Biochemist: What is the target, and where does the binder sit?

Structural biologist: It is an ASCH/PUA domain-containing protein from Clostridium. The site is a pair of helices near its C-terminus, and the binder is an 86-residue helical minibinder. Every structure and outcome here is a computed prediction, with no lab measurement behind it.

Biochemist: The target sequence is: MKLHKLKILPKYYEKVLSKEKMFEIRKDDRNFKVGDIIRLCEHDGKEFTGRDSLYTVTYKLNGGEYGLEEGYCILSISPYEEINKNQIENIIWHIENNREFSGDTRVLNDVLKALKNIEKCLK

The starting binder is: SNITKEQLKENAQLLEKVMDLLIEQEEEEAKRKGRPPSLKKYFKAMKRLLRFLRKNIDNMTIEEMREVIRAVIELREKAIKEKEKQ

The predicted pose of the binder on its target:
């Protein structure tokens, strides 16, 4: 399972949030696979807006047919679950992708949040 | 909302992986700074408790599960205190 950070324009971001646009067309320069996680980061062309959300790749269509150029792909996506699993996988992603940002304290704070959420859900 | 035993097993397994990554990060950072990897023992203990929870959940009461989670939290607090001394 790999996490991919991708930019998305605000108008398309709104369509993903409304669940109208549950797909992404991308150059397959990252070897996307079914089961990978997509972090869609809203970017207005000049800067990131601060909004993002997570999705799971559920299907991949490779280019070379239906008018889709070779080297591109269409990814079907669905919302990534926000329960404790999402929180813990975000911690894993952060450690694996933020070499410059070595925040042991930040990671340990996120671990605490996940543990507290598990504790609250034990009834 | 309630968590199922299967969800708890999965969460524990993911948290065990987080502990493995934290151990690797601690070893790399300690080597880079010329100091002992003093946080490693806390992360190893946390992993051991999470593995115990995952492997024994079907035979545990809710309160026993809660006690294990609190013990992991206490180890996390000890790791933070140790890091602050650095």
């Amino acid at each position: 399972m790999k996490l991919h950070k991708l930019k998305i324009l605000p108008k398309y971001y709104e369509k993903v949030l409304s669940k109208e646009k549950m797909f992404e067309i991308r150059k397959d320069d990252r070897n996307f696979k079914v089961g990978d996680i997509i972090r869609l980061c809203e970017h207005d062309g000049k800067e990131f807006t601060g909004r993002d959300s997570l999705y799971t790749v559920t299907y991949k269509l490779n280019g070379g047919e239906y008018g889709l150029e070779e080297g591109y792909c269409i990814l079907s996506i669905s919302p990534y679950e926000e329960i404790n699993k999402n929180q813990i996988e975000n911690i894993i992603w952060h450690i694996e992708n933020n070499r410059e940002f070595s925040g042991d304290t930040r990671v340990l704070n996120d671990v605490l949040k996940a543990l507290k959420n598990i504790e609250k859900c034990l009834k | 909302s309630n968590i199922t035993k299967e969800q708890l097993k999965e969460n524990a397994q993911l948290l065990e992986k987080v502990m493995d990554l934290l151990i690797e990060q601690e070893e790399e950072e300690a080597k880079r700074k010329g100091r002992p990897p003093s946080l490693k023992k806390y992360f190893k203990a946390m992993k051991r408790l999470l593995r115990f929870l995952r492997k024994n959940i079907d035979n545990m009461t809710i309160e026993e599960m809660r006690e294990v989670i609190r013990a992991v939290i206490e180890l996390r607090e000890k790791a933070i205190k140790e890091k602050e001394k650095q």

We compare each candidate with the reference, the best design so far. In which direction, if any, do L14F and L22Y move predicted binding? Binder L14 rests on target K85, I88, E89 and I92, and binder L22 on target V107.

Structural biologist: Sharply downward. No reliable binding pose emerges. Two aromatic rings may be too bulky for these spots, though either could be responsible.

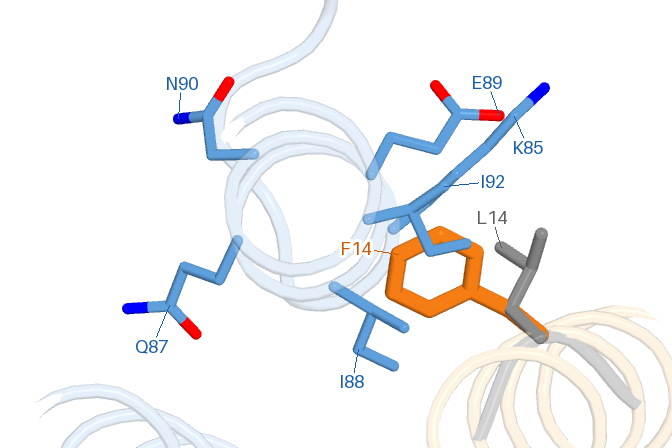
L14F beside target K85, I88, E89 and I92, with the old side chain gray, the new one orange and target residues blue. Throughout, dashed lines are the polar contacts of just the one model drawn; the text follows the consensus of the predictions, so the two can differ.

Biochemist: How would E10H with M46I change the interaction? E10 forms a salt bridge with target K85, while M46 grazes target V111.

Structural biologist: They are predicted to weaken it greatly, leaving the binder's placement uncertain. Histidine lacks the negative charge for that bridge, and branched isoleucine might disturb the binder's own packing.

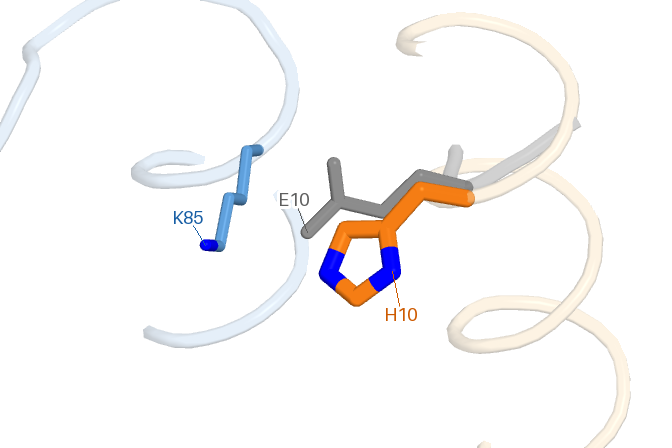
E10H beside target K85.

Biochemist: Would R66L and R76Q help or hurt? R66 lies against target E119 and hydrogen-bonds to the L122 backbone. R76 touches target L108 and L112, hydrogen-bonding to N109 and the L108 backbone.

Structural biologist: They help in the prediction, and this becomes the reference. L66 packs against target E119 and L122. Q76 keeps the backbone bond and meets target V111, L112 and L115. Uncharged side chains probably suit this greasy surface better, though the two changes share the credit.

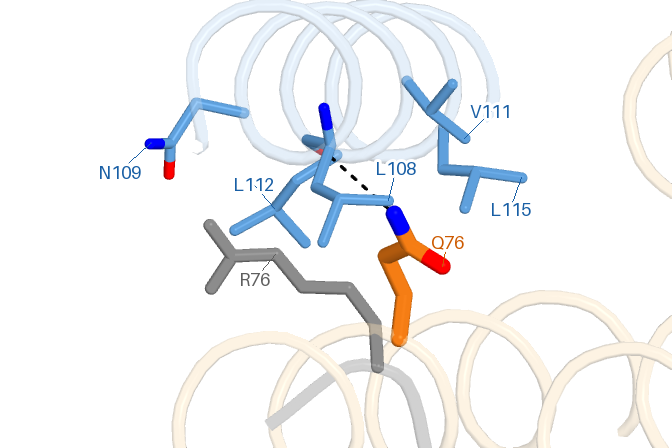
R76Q among target L108, N109, V111, L112 and L115.

Biochemist: Do L14I and I73F improve affinity? L14 now contacts target I88, E89 and I92, and I73 contacts target L115, K116 and E119.

Structural biologist: No, predicted affinity drops steeply, with no convincing pose. Both positions stay hydrophobic, which suggests that shape matters too.

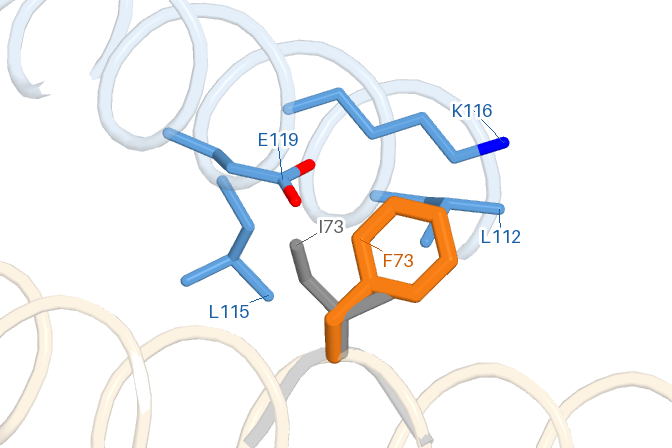
I73F near target L112, L115, K116 and E119.

Biochemist: Do I3L and E29L impair binding? I3, in the binder's opening loop, touches target C121 and L122. E29 only brushes target F101 and S102.

Structural biologist: No, modelled binding is about the same, and the reference stands. L3 keeps only target C121, L29 finds no stable partner, and binder M65 slips off target L122. These edges seem to tolerate some variation.

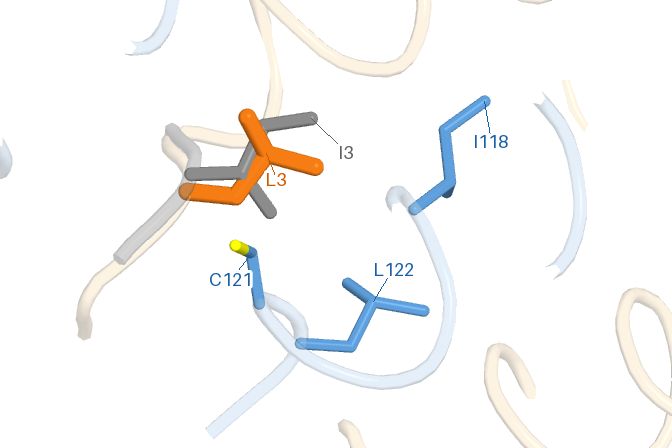
I3L near target I118, C121 and L122.

Biochemist: Good or bad for binding: N11L with E28Y? N11, in the first helix, touches target I88, and E28 has no lasting contact.

Structural biologist: Good, by the prediction, and both are carried forward. L11 reaches target K85, I88 and I118, spanning both helices, while Y28 just skims target R99. Replacing a polar amide with leucine between two isoleucines is a plausible source of the gain, but it isn't isolated.

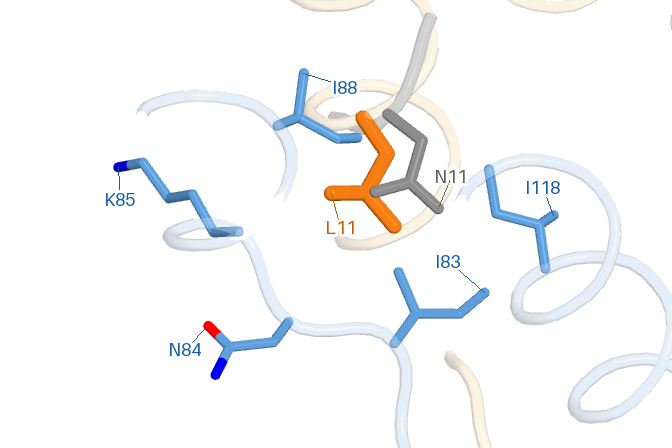
N11L among target N84, K85, I88 and I118.

Biochemist: Which way do Y28E and M65Q move binding? Y28 has that faint contact with target R99, and M65 leans on target L122.

Structural biologist: Far downward in the model, which cannot place the binder with confidence. Earlier references tolerate E28, so I suspect M65Q, which puts a polar group against a leucine.

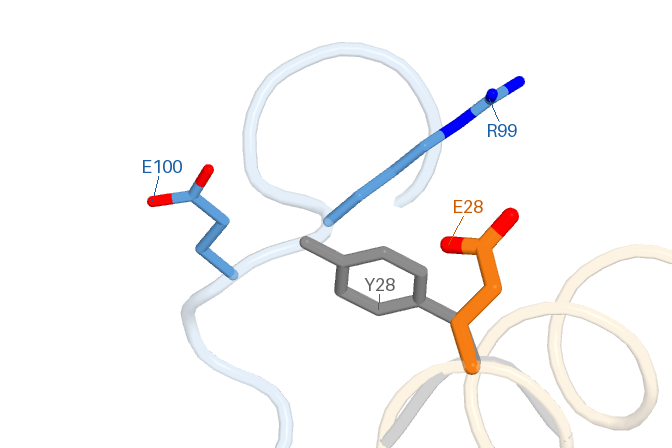
Y28E near target R99 and E100.

Biochemist: What would L14F with L21S do to the interaction? L14 now lightly touches target K85, I88, E89 and I92. L21 sits on target I92, I95 and E96.

Structural biologist: The pair is expected to weaken it severely. F14 meets only target I88 and S21 only I95, while binder K17 loses target I92 and its salt bridge to E96. Serine probably leaves too much hydrophobic surface uncovered, and F14 again appears in a poor candidate.

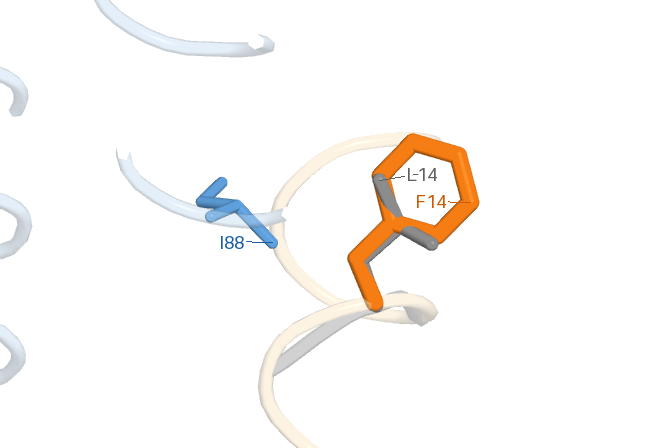
L14F beside target I88.

Biochemist: Do L15W and K83H help or hurt? L15 contacts target I88, and binder K83 contacts target T105 and L108.

Structural biologist: They hurt predicted binding badly. W15 spreads over target I88, V111, A114, L115 and I118, and H83 meets target F101 and L108. Yet binder L11, L22 and M65 lose target I118, L108 and L122, respectively. The big ring may gain its contacts by displacing its neighbours.

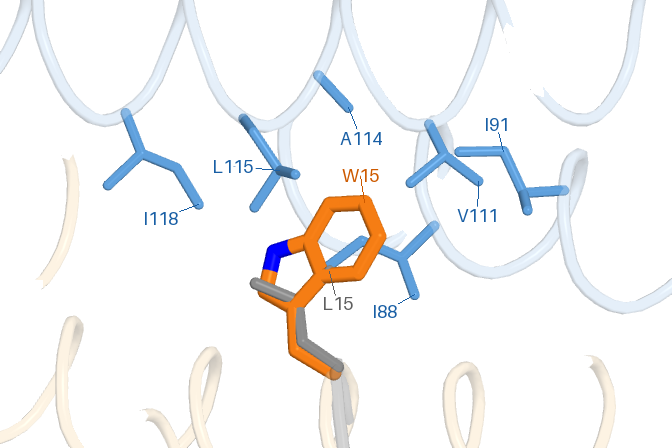
L15W among target I88, V111, A114, L115 and I118.

Biochemist: Is affinity improved by V18F and K83S? V18 nestles against target I91 and I92, and binder K83 still lies along target T105 and L108.

Structural biologist: No, computed affinity falls a long way, and no dependable pose remains. Phenylalanine may not fit valine's space, while serine lacks lysine's reach.

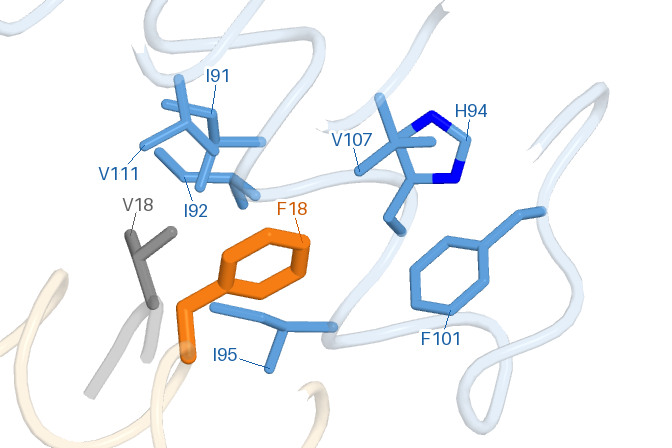
V18F near target I91, I92, I95 and V111.

Biochemist: Is binding impaired by L22P and F43Y? L22 now touches target I95 and L108, and F43, from the second helix, also touches target L108.

Structural biologist: Yes, heavily, in a prediction that settles on no clear arrangement. Proline likely disrupts the binder's first helix, and tyrosine adds a hydroxyl near a hydrophobic contact.

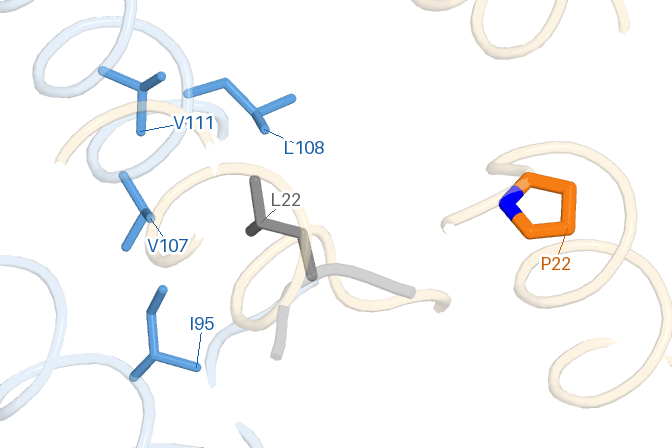
L22P near target I95, V107, L108 and V111.

Biochemist: Are L11I and K17F good or bad? L11 spans target K85, I88 and I118. K17 lies on target I92 and pairs with E96.

Structural biologist: Bad, with plainly weaker predicted binding. I11 keeps target I88 and I118 but misses K85. F17 keeps target I92 but cannot form the salt bridge, and losing that charge pair may explain part of the drop.

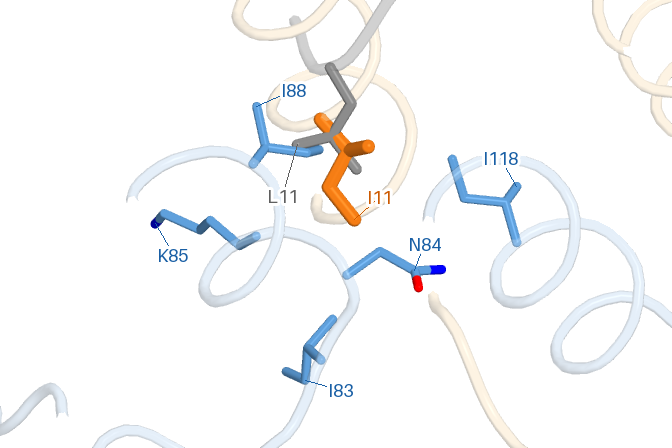
L11I beside target K85, I88 and I118.

Biochemist: In what direction do L21F and R70W take binding? L21 covers target I92, I95 and E96, and R70 makes a salt bridge with target E119.

Structural biologist: Steeply downward, as modelled. The binder shifts, F21 loses target I92, and binder L11 loses target K85. W70 packs against target E119 and hydrogen-bonds to it, but offers no charge. The rings may force a poorer fit.

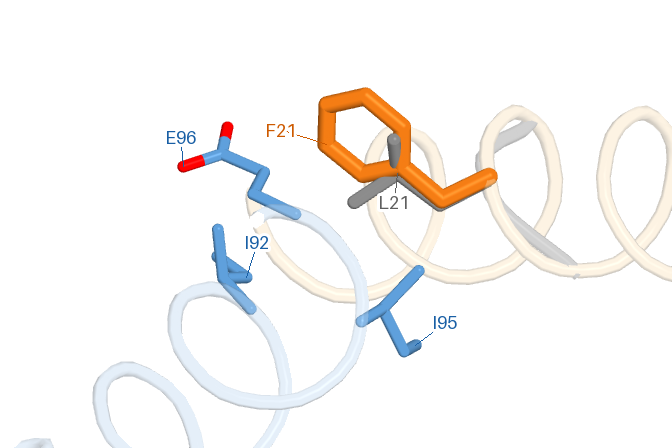
L21F beside target I92, I95 and E96.

Biochemist: How would L21V with E84F alter the interaction? L21 has those same three partners, and binder E84 hardly reaches target T105.

Structural biologist: They would weaken it greatly, the model says. The pose moves, V21 holds only target I95, and binder K17 loses target I92 and E96. F84 does settle on target T105. Smaller and larger replacements at 21 all lose target I92, suggesting that leucine fits best, although each comes with a second change.

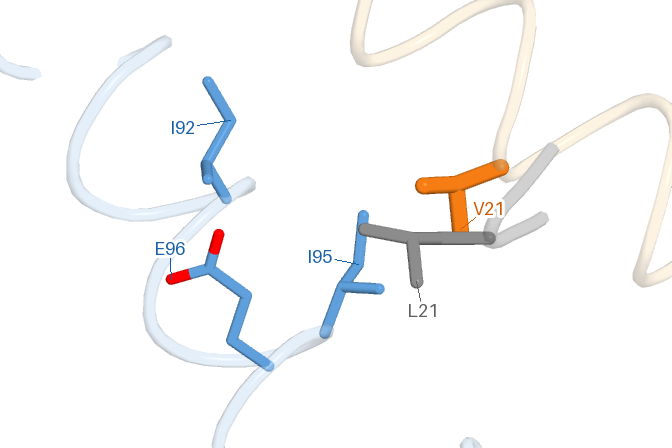
L21V beside target I92, I95 and E96.

Biochemist: Would I3V and Q76F help or hurt? I3 touches target C121 and L122. Q76 bonds to the target L108 backbone and contacts V111, L112 and L115.

Structural biologist: They hurt considerably in the prediction. V3 keeps both partners. F76 packs against all four of its target residues but loses the hydrogen bond, and binder I80 loses target N109. Arginine and glutamine both make that bond, so I infer it matters.

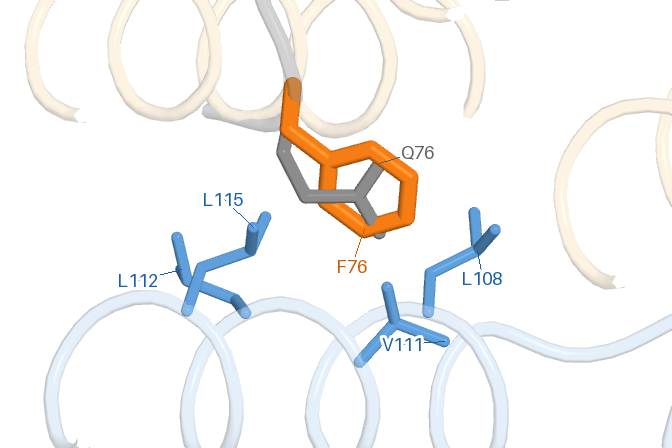
Q76F among target L108, V111, L112 and L115.

Biochemist: Do Q25V and E29D raise affinity? Q25 rests on target S102, and E29 now hydrogen-bonds to the target G103 backbone.

Structural biologist: Yes, predicted affinity improves, making this the reference. V25 still touches target S102, D29 has no persistent contact, and binder L14 regains target I88. With a hydrogen bond gone, the contacts don't readily explain the gain.

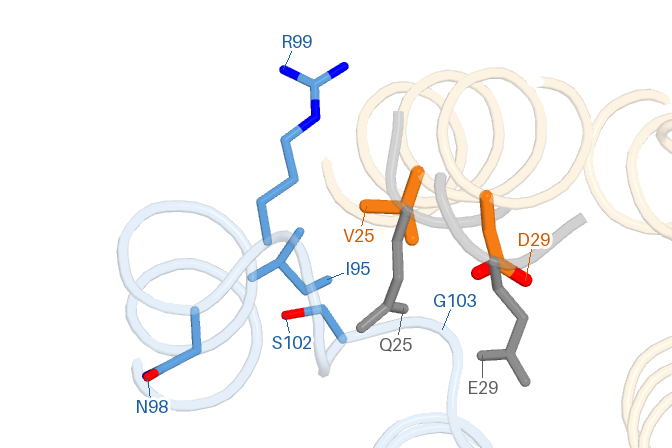
Q25V and E29D near target I95, R99, S102 and G103.

Biochemist: Do V18T and V25A impair binding? V18 sits against target I91 and I92, and V25 against target S102.

Structural biologist: Yes, modelled binding is impaired. T18 makes only glancing contact with target I88, I91, I92, I95 and V111, and A25 has no steady partner. Threonine resembles valine in shape, but its hydroxyl probably suits these hydrophobic neighbours poorly, and alanine seems too short.

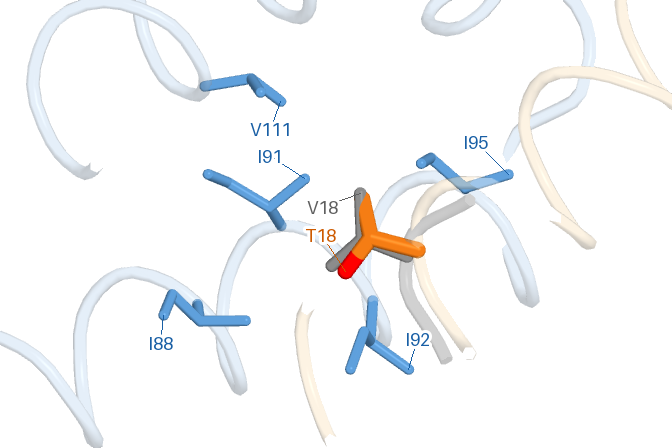
V18T among target I88, I91, I92, I95 and V111.

Biochemist: Which design is best overall?

Structural biologist: The one carrying N11L, Q25V, E28Y, E29D, R66L and R76Q. It is predicted to bind far better than the start, with a confidently modelled interface: SNITKEQLKELAQLLEKVMDLLIEVEEYDAKRKGRPPSLKKYFKAMKRLLRFLRKNIDNMTIEEMLEVIRAVIELQEKAIKEKEKQ

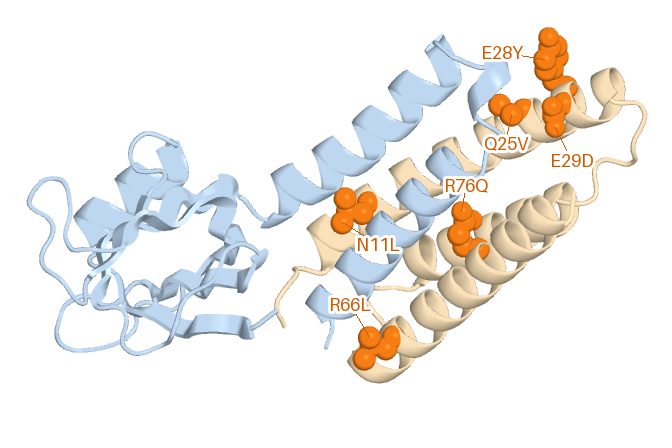
The final complex, with the target pale blue, the binder pale orange and side chains that differ from the start as orange spheres.

Biochemist: So what does this target want from a binder?

Structural biologist: The predictions favor moderately sized hydrophobic side chains along both target helices. Binder L11, L14, L15, V18, L21 and L22 cover the strip through target I88, I91, I92 and I95. Binder F43, M65, L66, I69, V72, I73 and I80 follow the other helix, from target L108 to L122.

Polar groups are favored where they have partners: binder Q76 with the target L108 backbone, and binder E10, K17, R70 and E77 with target K85, E96, E119 and K116, respectively.

The predictions argue against new aromatic rings in the closely packed centre, small or polar replacements at binder positions 18, 21 and 65, proline within a helix, and giving up salt bridges. Because the changes come in pairs, each rule for a single position remains an inference.